Designing a minibinder against an Arc family DNA-binding protein from Methylobacterium

Target sequence: MTQGGRDDRKRIGRPLKNPEQGKRLNVMFRLGEARKDQLMQAAEIAGRSMSEEIEKRIEESFVISGIDNYLEWERENFSAQSELRRLEGMCGGRENFEFSWFIGEKLRGIRMKLGIKADTPINDVPEQDRRRMMEELITALPLRFGVFDTE

Starting binder sequence: MSEEEEEEEEEREEYKALFRELKRLVKEFKKLKKKISDGDEEAVEDLDKVRDALLQVINAIWVLFLKQISRR

In silico complex, binder last:
Amino acid sequence: MTQGGRDDRKRIGRPLKNPEQGKRLNVMFRLGEARKDQLMQAAEIAGRSMSEEIEKRIEESFVISGIDNYLEWERENFSAQSELRRLEGMCGGRENFEFSWFIGEKLRGIRMKLGIKADTPINDVPEQDRRRMMEELITALPLRFGVFDTE
Amino acid sequence: MSEEEEEEEEEREEYKALFRELKRLVKEFKKLKKKISDGDEEAVEDLDKVRDALLQVINAIWVLFLKQISRR
């Protein structure tokens, strides 16, 4: 079986279809003793026949070992790292990014605790609740971030 | 420079300004807490104003942060 350079991305990134499993063709090949033993053991652990184990591994090979699958994985990794670097830059650095994430999670938790909907504008929150929110936030701030350890 | 690049630069400058104001307010909050601890009862009203301003700034930081992560 050869892997072509045509629209391979669609085929490589997609699992094999069941209709082709219904049309099984005989294939004969030879294996060394060590490889045969490995497949036999794997089939036994998986609770399937030797033929089923081989077919599954061939299917997986086409799904995960294609050049297009590898290149797509690399692009996704690089894109995610680039997005994190962009966000850190927008915030003015990693410390500010981490603070923004931390304080947002705290605000969300405090809103849930006080029964304040997430989309309620802060100025529509009653003054007593805003005071409570800030007291809880201030208690957390000096413990987490050195930027607030000013003299 | 594209419209998107100009917007991102404005947001980056806004972030800087918000964090600068946050640091200022934290210093003021700590100073006022000490005054109240030392018996200056007139500082209580100022502390309440600073407390609300802190919440407003923190909320603004969060709103701007959500805008950045939701841009995708």

All structures and outcomes described here were predicted by computation, and none was measured in an experiment.

1. The first variant, Y15->W + F19->S + K30->Q, altered helix 1 of the starting binder, which served as the reference. Y15 lay against target C91 and hydrogen-bonded to S100, F19 rested on target N96 and F99, and K30 hydrogen-bonded to the backbone of target F148. Predicted affinity decreased sharply, and the model could not place the binder reliably. Tryptophan lacks the tyrosine hydroxyl and serine cannot cover the area of a ring, so several anchors may have gone at once.

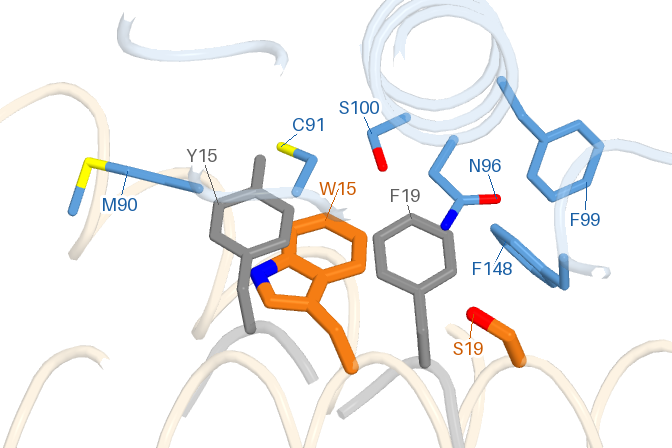
Y15->W and F19->S near target C91, N96, F99 and S100, with old side chains in gray, new ones in orange and target residues in blue. In every panel, a dashed line is a polar contact in that particular model; the discussion ignores those that don't recur across predictions.

2. F19->T + W62->H + R72->D changed both helices and the binder's tail. Besides the F19 contacts, this involved W62, which lay on target G104 and L107, and R72, which touched target E83. The variant scored far below the reference. H62 kept the same neighbors, but T19 and D72 found no lasting partner, and the K30 hydrogen bond disappeared. Histidine probably filled the space over the glycine less well than tryptophan, and aspartate may have been repelled by E83.

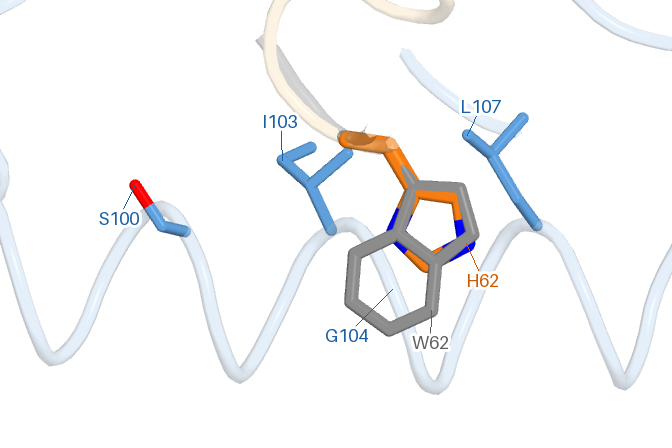
W62->H beside target S100, I103, G104 and L107.

3. In F19->Q + F29->Y, the ring over target N96 and F99 became an amide, and F29, which met target I138 from helix 1, gained a hydroxyl. By the model, this variant was less likely to bind. Y29 still met I138, while Q19 only grazed N96, F99 and S100. New contacts elsewhere, such as binder I61 with target I103, did not compensate. A polar side chain was probably a poor cover for F99.

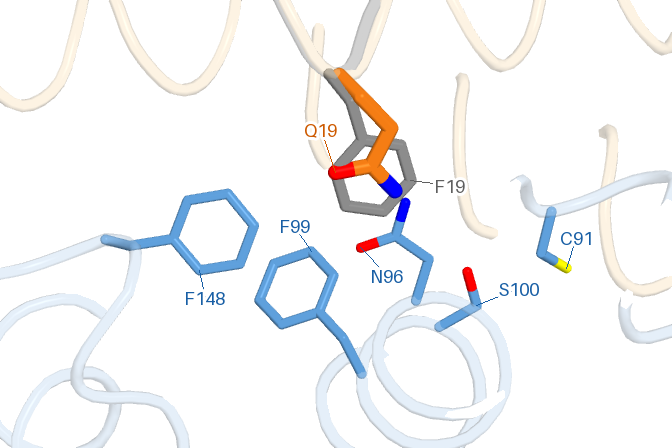
F19->Q near target N96, F99 and S100.

4. F19->M + K27->R again replaced the ring facing target N96 and F99, along with a helix 1 lysine that touched target T150. Predicted affinity decreased. M19 held on to F99 but not N96, and R27 made no persistent contact. Both mutations preserved the general chemistry yet gave up a contact, so either could have been responsible.

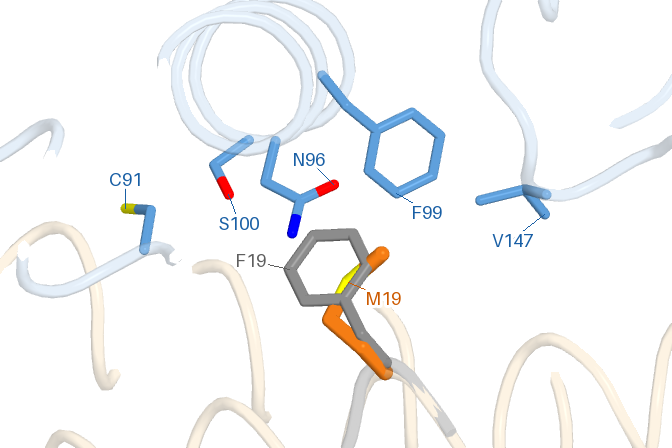
F19->M near target N96, F99 and V147.

5. Next came R12->M + R51->D + Q56->T. R12 in helix 1 leaned on target M90. In helix 2, R51 lay along target R131, M134 and E135, forming a salt bridge with E135 but sitting near the like charge of R131, while Q56 hydrogen-bonded to target N123. The variant was much less likely to bind, by the model, and yielded no trustworthy complex. Aspartate would put a negative charge near E135 and offer little to M134, and threonine may have been too short to reach N123.

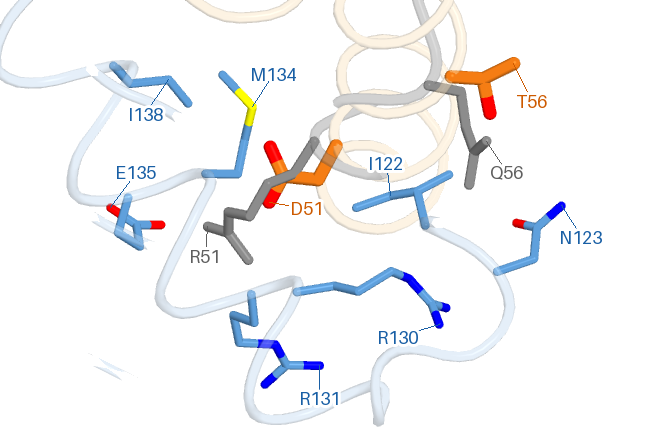
R51->D and Q56->T, overlaid on the reference's pose, near target N123, R131, M134 and E135.

6. L55->I + N59->A + F65->N ran along helix 2. L55 sat among target I122, R130 and M134, N59 touched target I122, and F65 nestled among target C91, F97, S100 and W101. The result scored far below the reference, with the binder's position left uncertain. Putting a small amide into the aromatic pocket around F65 was a plausible cause, although the other mutations could have contributed.

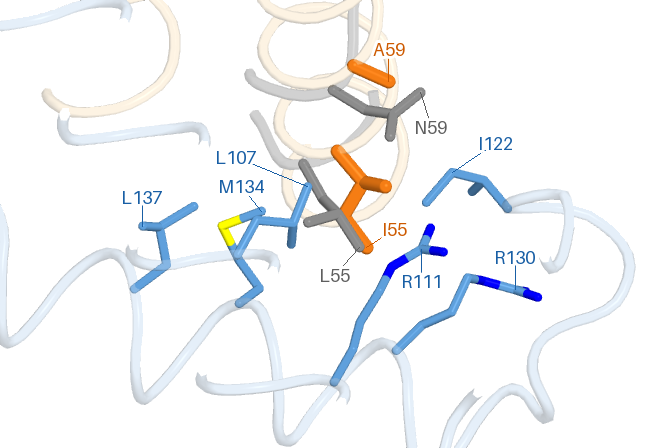
L55->I and N59->A near target L107, I122, R130 and M134.

7. Y15->F + F19->L + Q56->S changed the binder's partners for target C91 and S100, for N96 and F99, and for N123, respectively. Predicted affinity decreased greatly, and no dependable binding arrangement emerged. The helix 1 mutations looked conservative, but phenylalanine has no hydroxyl to offer S100, and serine has far less reach than glutamine. Losing hydrogen bonds on both helices may have been the cost.

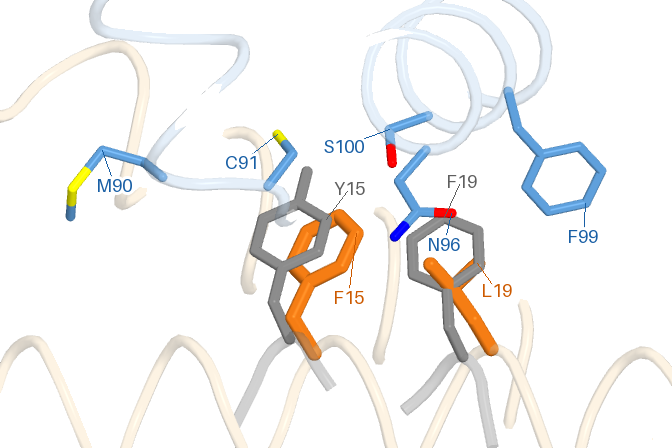
F19->L and Y15->F near target C91, N96, F99 and S100.

8. R51->M + I58->L replaced the arginine beside target R131, M134 and E135, and a helix 2 isoleucine lying on target I103, L107, M134 and L137. This variant scored above the reference and took its place, so both mutations were carried forward. M51 lay against M134 and I138, while L58 met F99, I103 and M134. The gain came despite losing the E135 salt bridge and the K30 bond to F148. Methionine presumably relieved repulsion from R131 while covering nonpolar surface, and leucine may have fitted the groove better; their shares could not be separated.

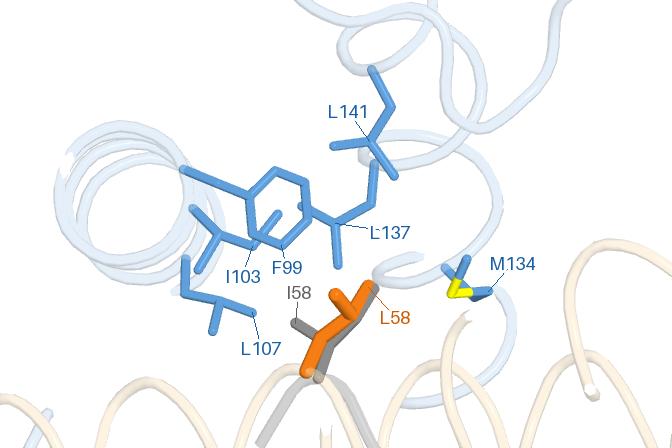
I58->L among target F99, I103, L107, M134 and L137.

9. On this new reference, R12->L + F19->L + L55->Q altered the residues touching target M90, target N96 and F99, and the target patch of I122, R130, M133 and M134. By the model, binding became far less likely, and the complex could not be predicted with confidence. A polar amide at 55 would suit that largely greasy patch poorly. F19->L had also appeared in variant 7, so it remained a suspect too.

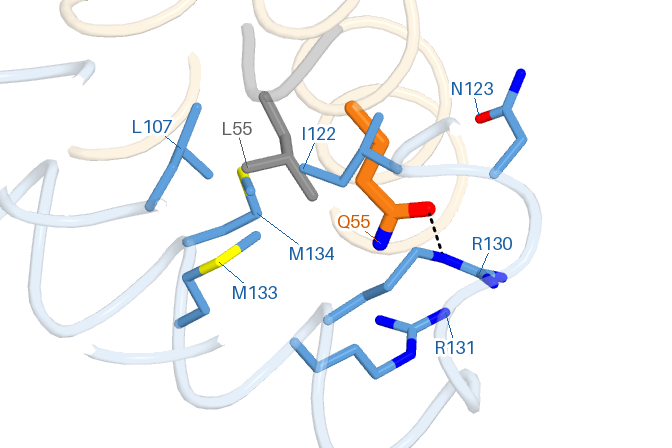
L55->Q near target I122, R130, M133 and M134.

10. In E8->P + R12->A + D52->L, the outgoing E8 had brushed target R86 and M90, R12 had leaned on M90, and D52 in helix 2 had formed a salt bridge with target R130. Predicted affinity decreased steeply. P8 and A12 made only glancing contact with M90, and L52 touched R130 without being able to pair with its charge. The lost salt bridge probably mattered, and proline may also have disturbed helix 1.

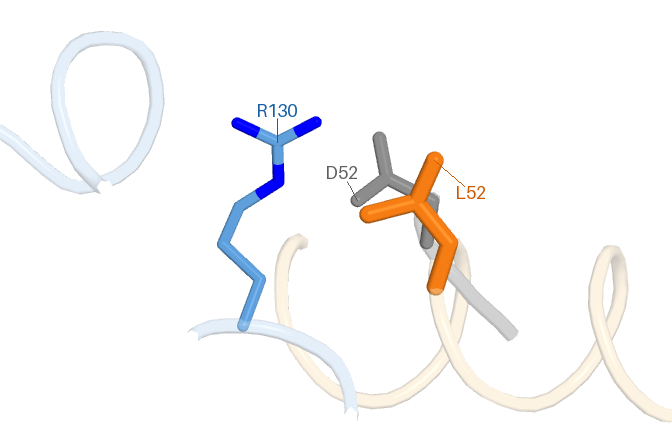
D52->L beside target R130.

11. L55->F + N59->T enlarged the residue among target I122, R130, M133 and M134 and changed its neighbor on I122, a helical turn away. The variant scored well below the reference. F55 kept those contacts and added L137, T59 stayed on I122, and further contacts appeared elsewhere, but binder Q56 lost its hydrogen bond to target N123. The larger ring may have shifted the helix: touching more of the target did not mean fitting it better.

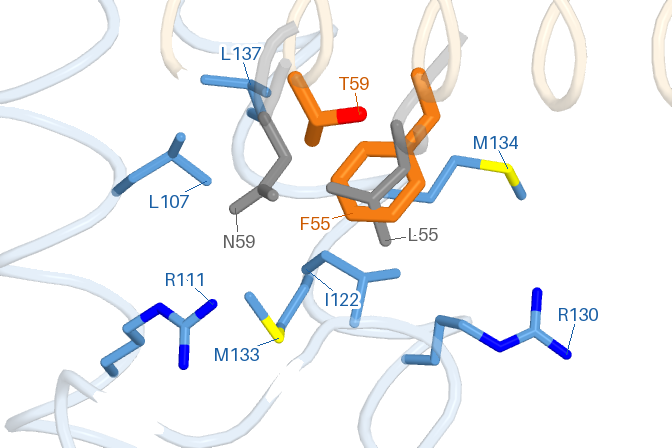
L55->F and N59->T near target I122, R130, M133, M134 and L137.

12. K30->Y + L58->Y introduced tyrosines where K30 now hydrogen-bonded to the backbone of target D149 and where L58 met target F99, I103 and M134. The model judged this variant much less likely to bind. Y30 lost the bond and only skimmed target P142, while Y58 kept the leucine's partners and extended to L137 and L141. A bulky ring with a hydroxyl was probably hard to accommodate in this nonpolar groove.

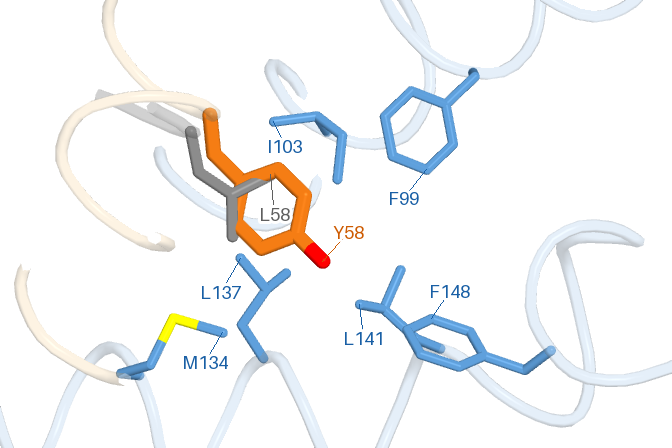
L58->Y among target F99, I103, M134, L137 and L141.

13. F19->M + Q56->H + Q68->M changed the ring on target N96 and F99, the glutamine bonded to target N123, and a glutamine resting on target M90 near the end of helix 2. Predicted affinity increased, and the variant became the reference with all three mutations. H56 kept the N123 bond and also lay against I122 and R130. M68 stayed on M90, a natural partner for a nonpolar chain, and its backbone hydrogen-bonded to R86. M19 touched F99, while binder Y15 took up contact with N96, including a bond to its backbone. Since F19->M had accompanied a decrease in variant 4, the gain may have come from the other two, though none was tested alone.

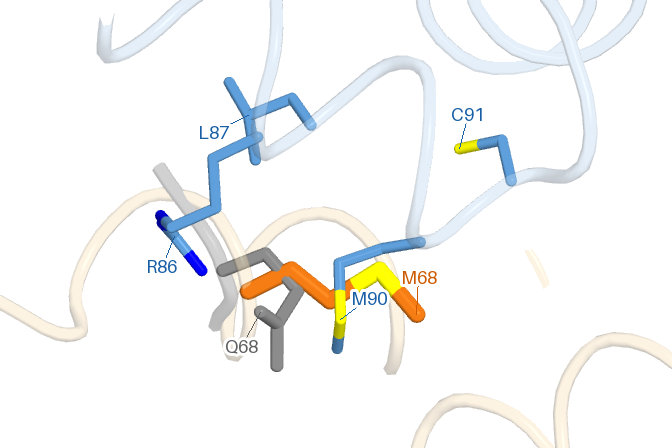
Q68->M near target R86, L87, M90 and C91.

14. E11->V + H56->L + I61->T replaced the histidine engaging target I122, N123 and R130, along with E11 in helix 1 and I61 in helix 2, which lightly touched target M90 and S100, respectively. It scored below the reference. V11 settled against M90 and T61 remained marginal, while L56 kept only I122. Losing the N123 bond and the R130 contact was a likely cause, suggesting that hydrophobicity alone was not enough at 56.

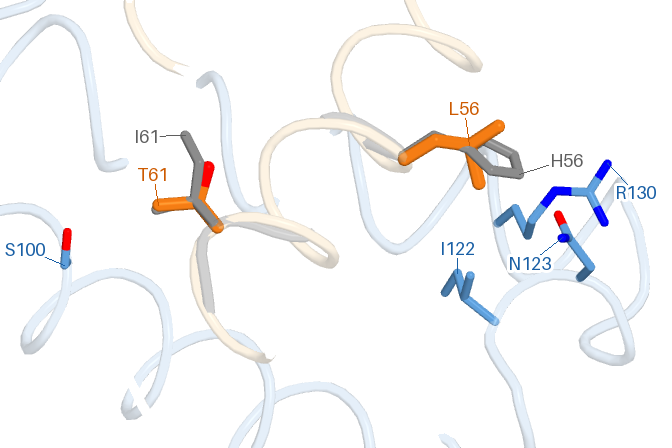
H56->L and I61->T near target S100, I122, N123 and R130.

15. E11->D + V26->A shortened two helix 1 residues, one at the fringe of target M90 and the other against V147 in a target loop. Predicted affinity was essentially unchanged, and the reference was kept. D11 still only brushed M90, and A26 touched both V147 and F148. The loop apparently could settle against a smaller side chain.

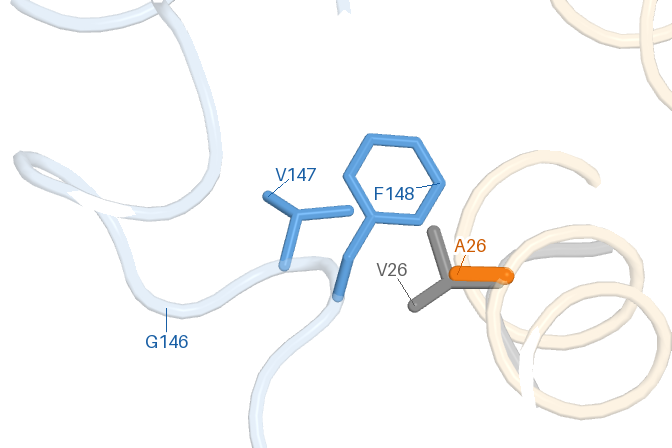
V26->A beside target G146, V147 and F148.

16. F29->Y + N59->V changed the ring now contacting target I138 and F148 and the asparagine on target I122. The variant scored about level with the reference and was not adopted. Y29 kept only I138, V59 added L107 to I122, and binder H56 lost touch with R130. Small gains and losses may have canceled. The tolerance of Y29 here also pointed toward F19->Q as the trouble in variant 3.

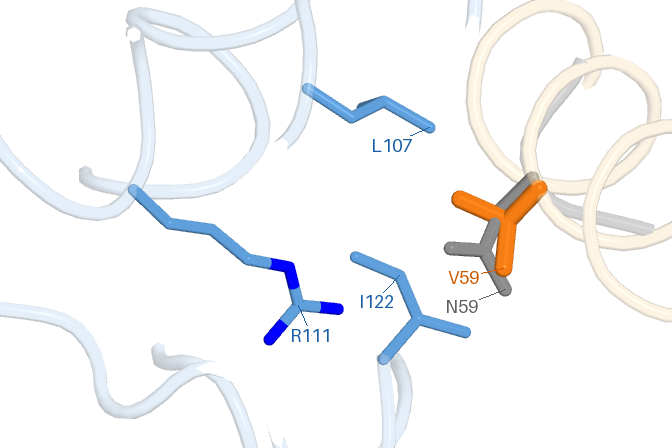
N59->V near target L107, R111 and I122.

17. K23->H + V26->A + I69->A involved a helix 1 lysine that by now had no regular partner, the valine on target V147, and a helix 2 isoleucine on target L87 and W101. By the model, the variant was about as likely to bind as the reference, which stayed in place. H23 remained unengaged, A26 again met V147 and F148, and A69 kept L87 but lost W101. These positions seemed to depend little on side-chain bulk.

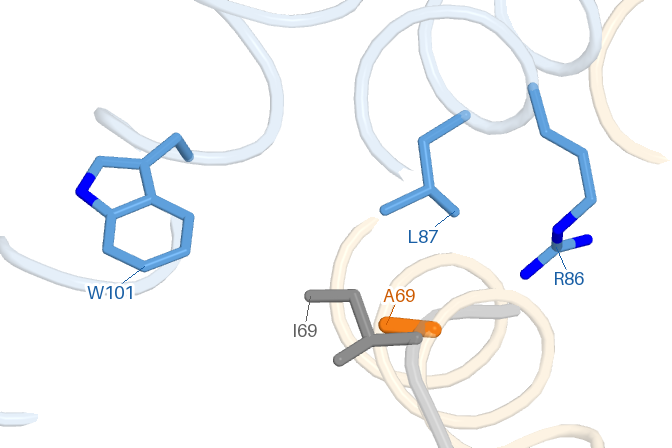
I69->A near target R86, L87 and W101.

The best design was variant 13, carrying F19->M + R51->M + Q56->H + I58->L + Q68->M. It scored far above the starting binder, and its interface was predicted with confidence.

Final binder sequence: MSEEEEEEEEEREEYKALMRELKRLVKEFKKLKKKISDGDEEAVEDLDKVMDALLHVLNAIWVLFLKMISRR

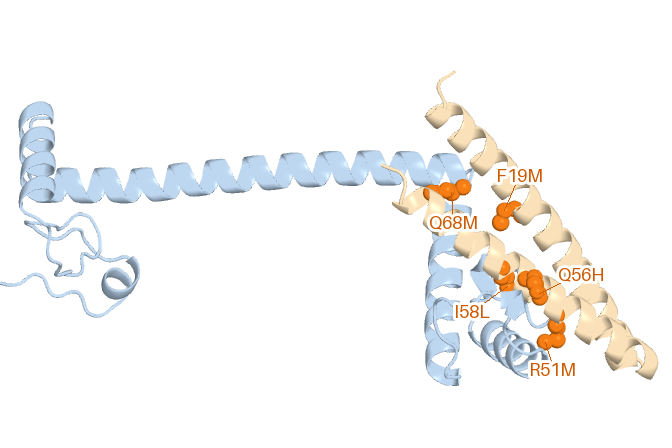
The whole final complex, with the target in pale blue, the binder in pale orange and the side chains that differ from the start as orange spheres.

For this target, the predictions favor a closely fitted hydrophobic face on binder helix 2, although most evidence comes from combined mutations. They favor methionine at 51 against target M134 and I138, leucine at 55 among target I122, M133 and M134, and leucine at 58 against target F99, I103 and M134. Further along, they favor keeping W62 over target G104 and L107 and F65 beside target F97 and W101, with methionine at 68 on target M90. On helix 1, position 19 appears to need a sizable nonpolar side chain, phenylalanine or methionine, against target F99.

Around this face, the predictions favor specific polar partners: binder Y15 for target S100 and N96, D52 for target R130, and H56 for target N123. Binder positions 11, 23, 26, 29, 59 and 69 look more forgiving, at least toward the residues in variants 15 to 17. The predictions argue against aromatic rings at 55 or 58, polar residues at 19, 55 or 65, aspartate at 51, proline within helix 1, and giving up the polar pairings at 15, 52 and 56 for extra nonpolar contact.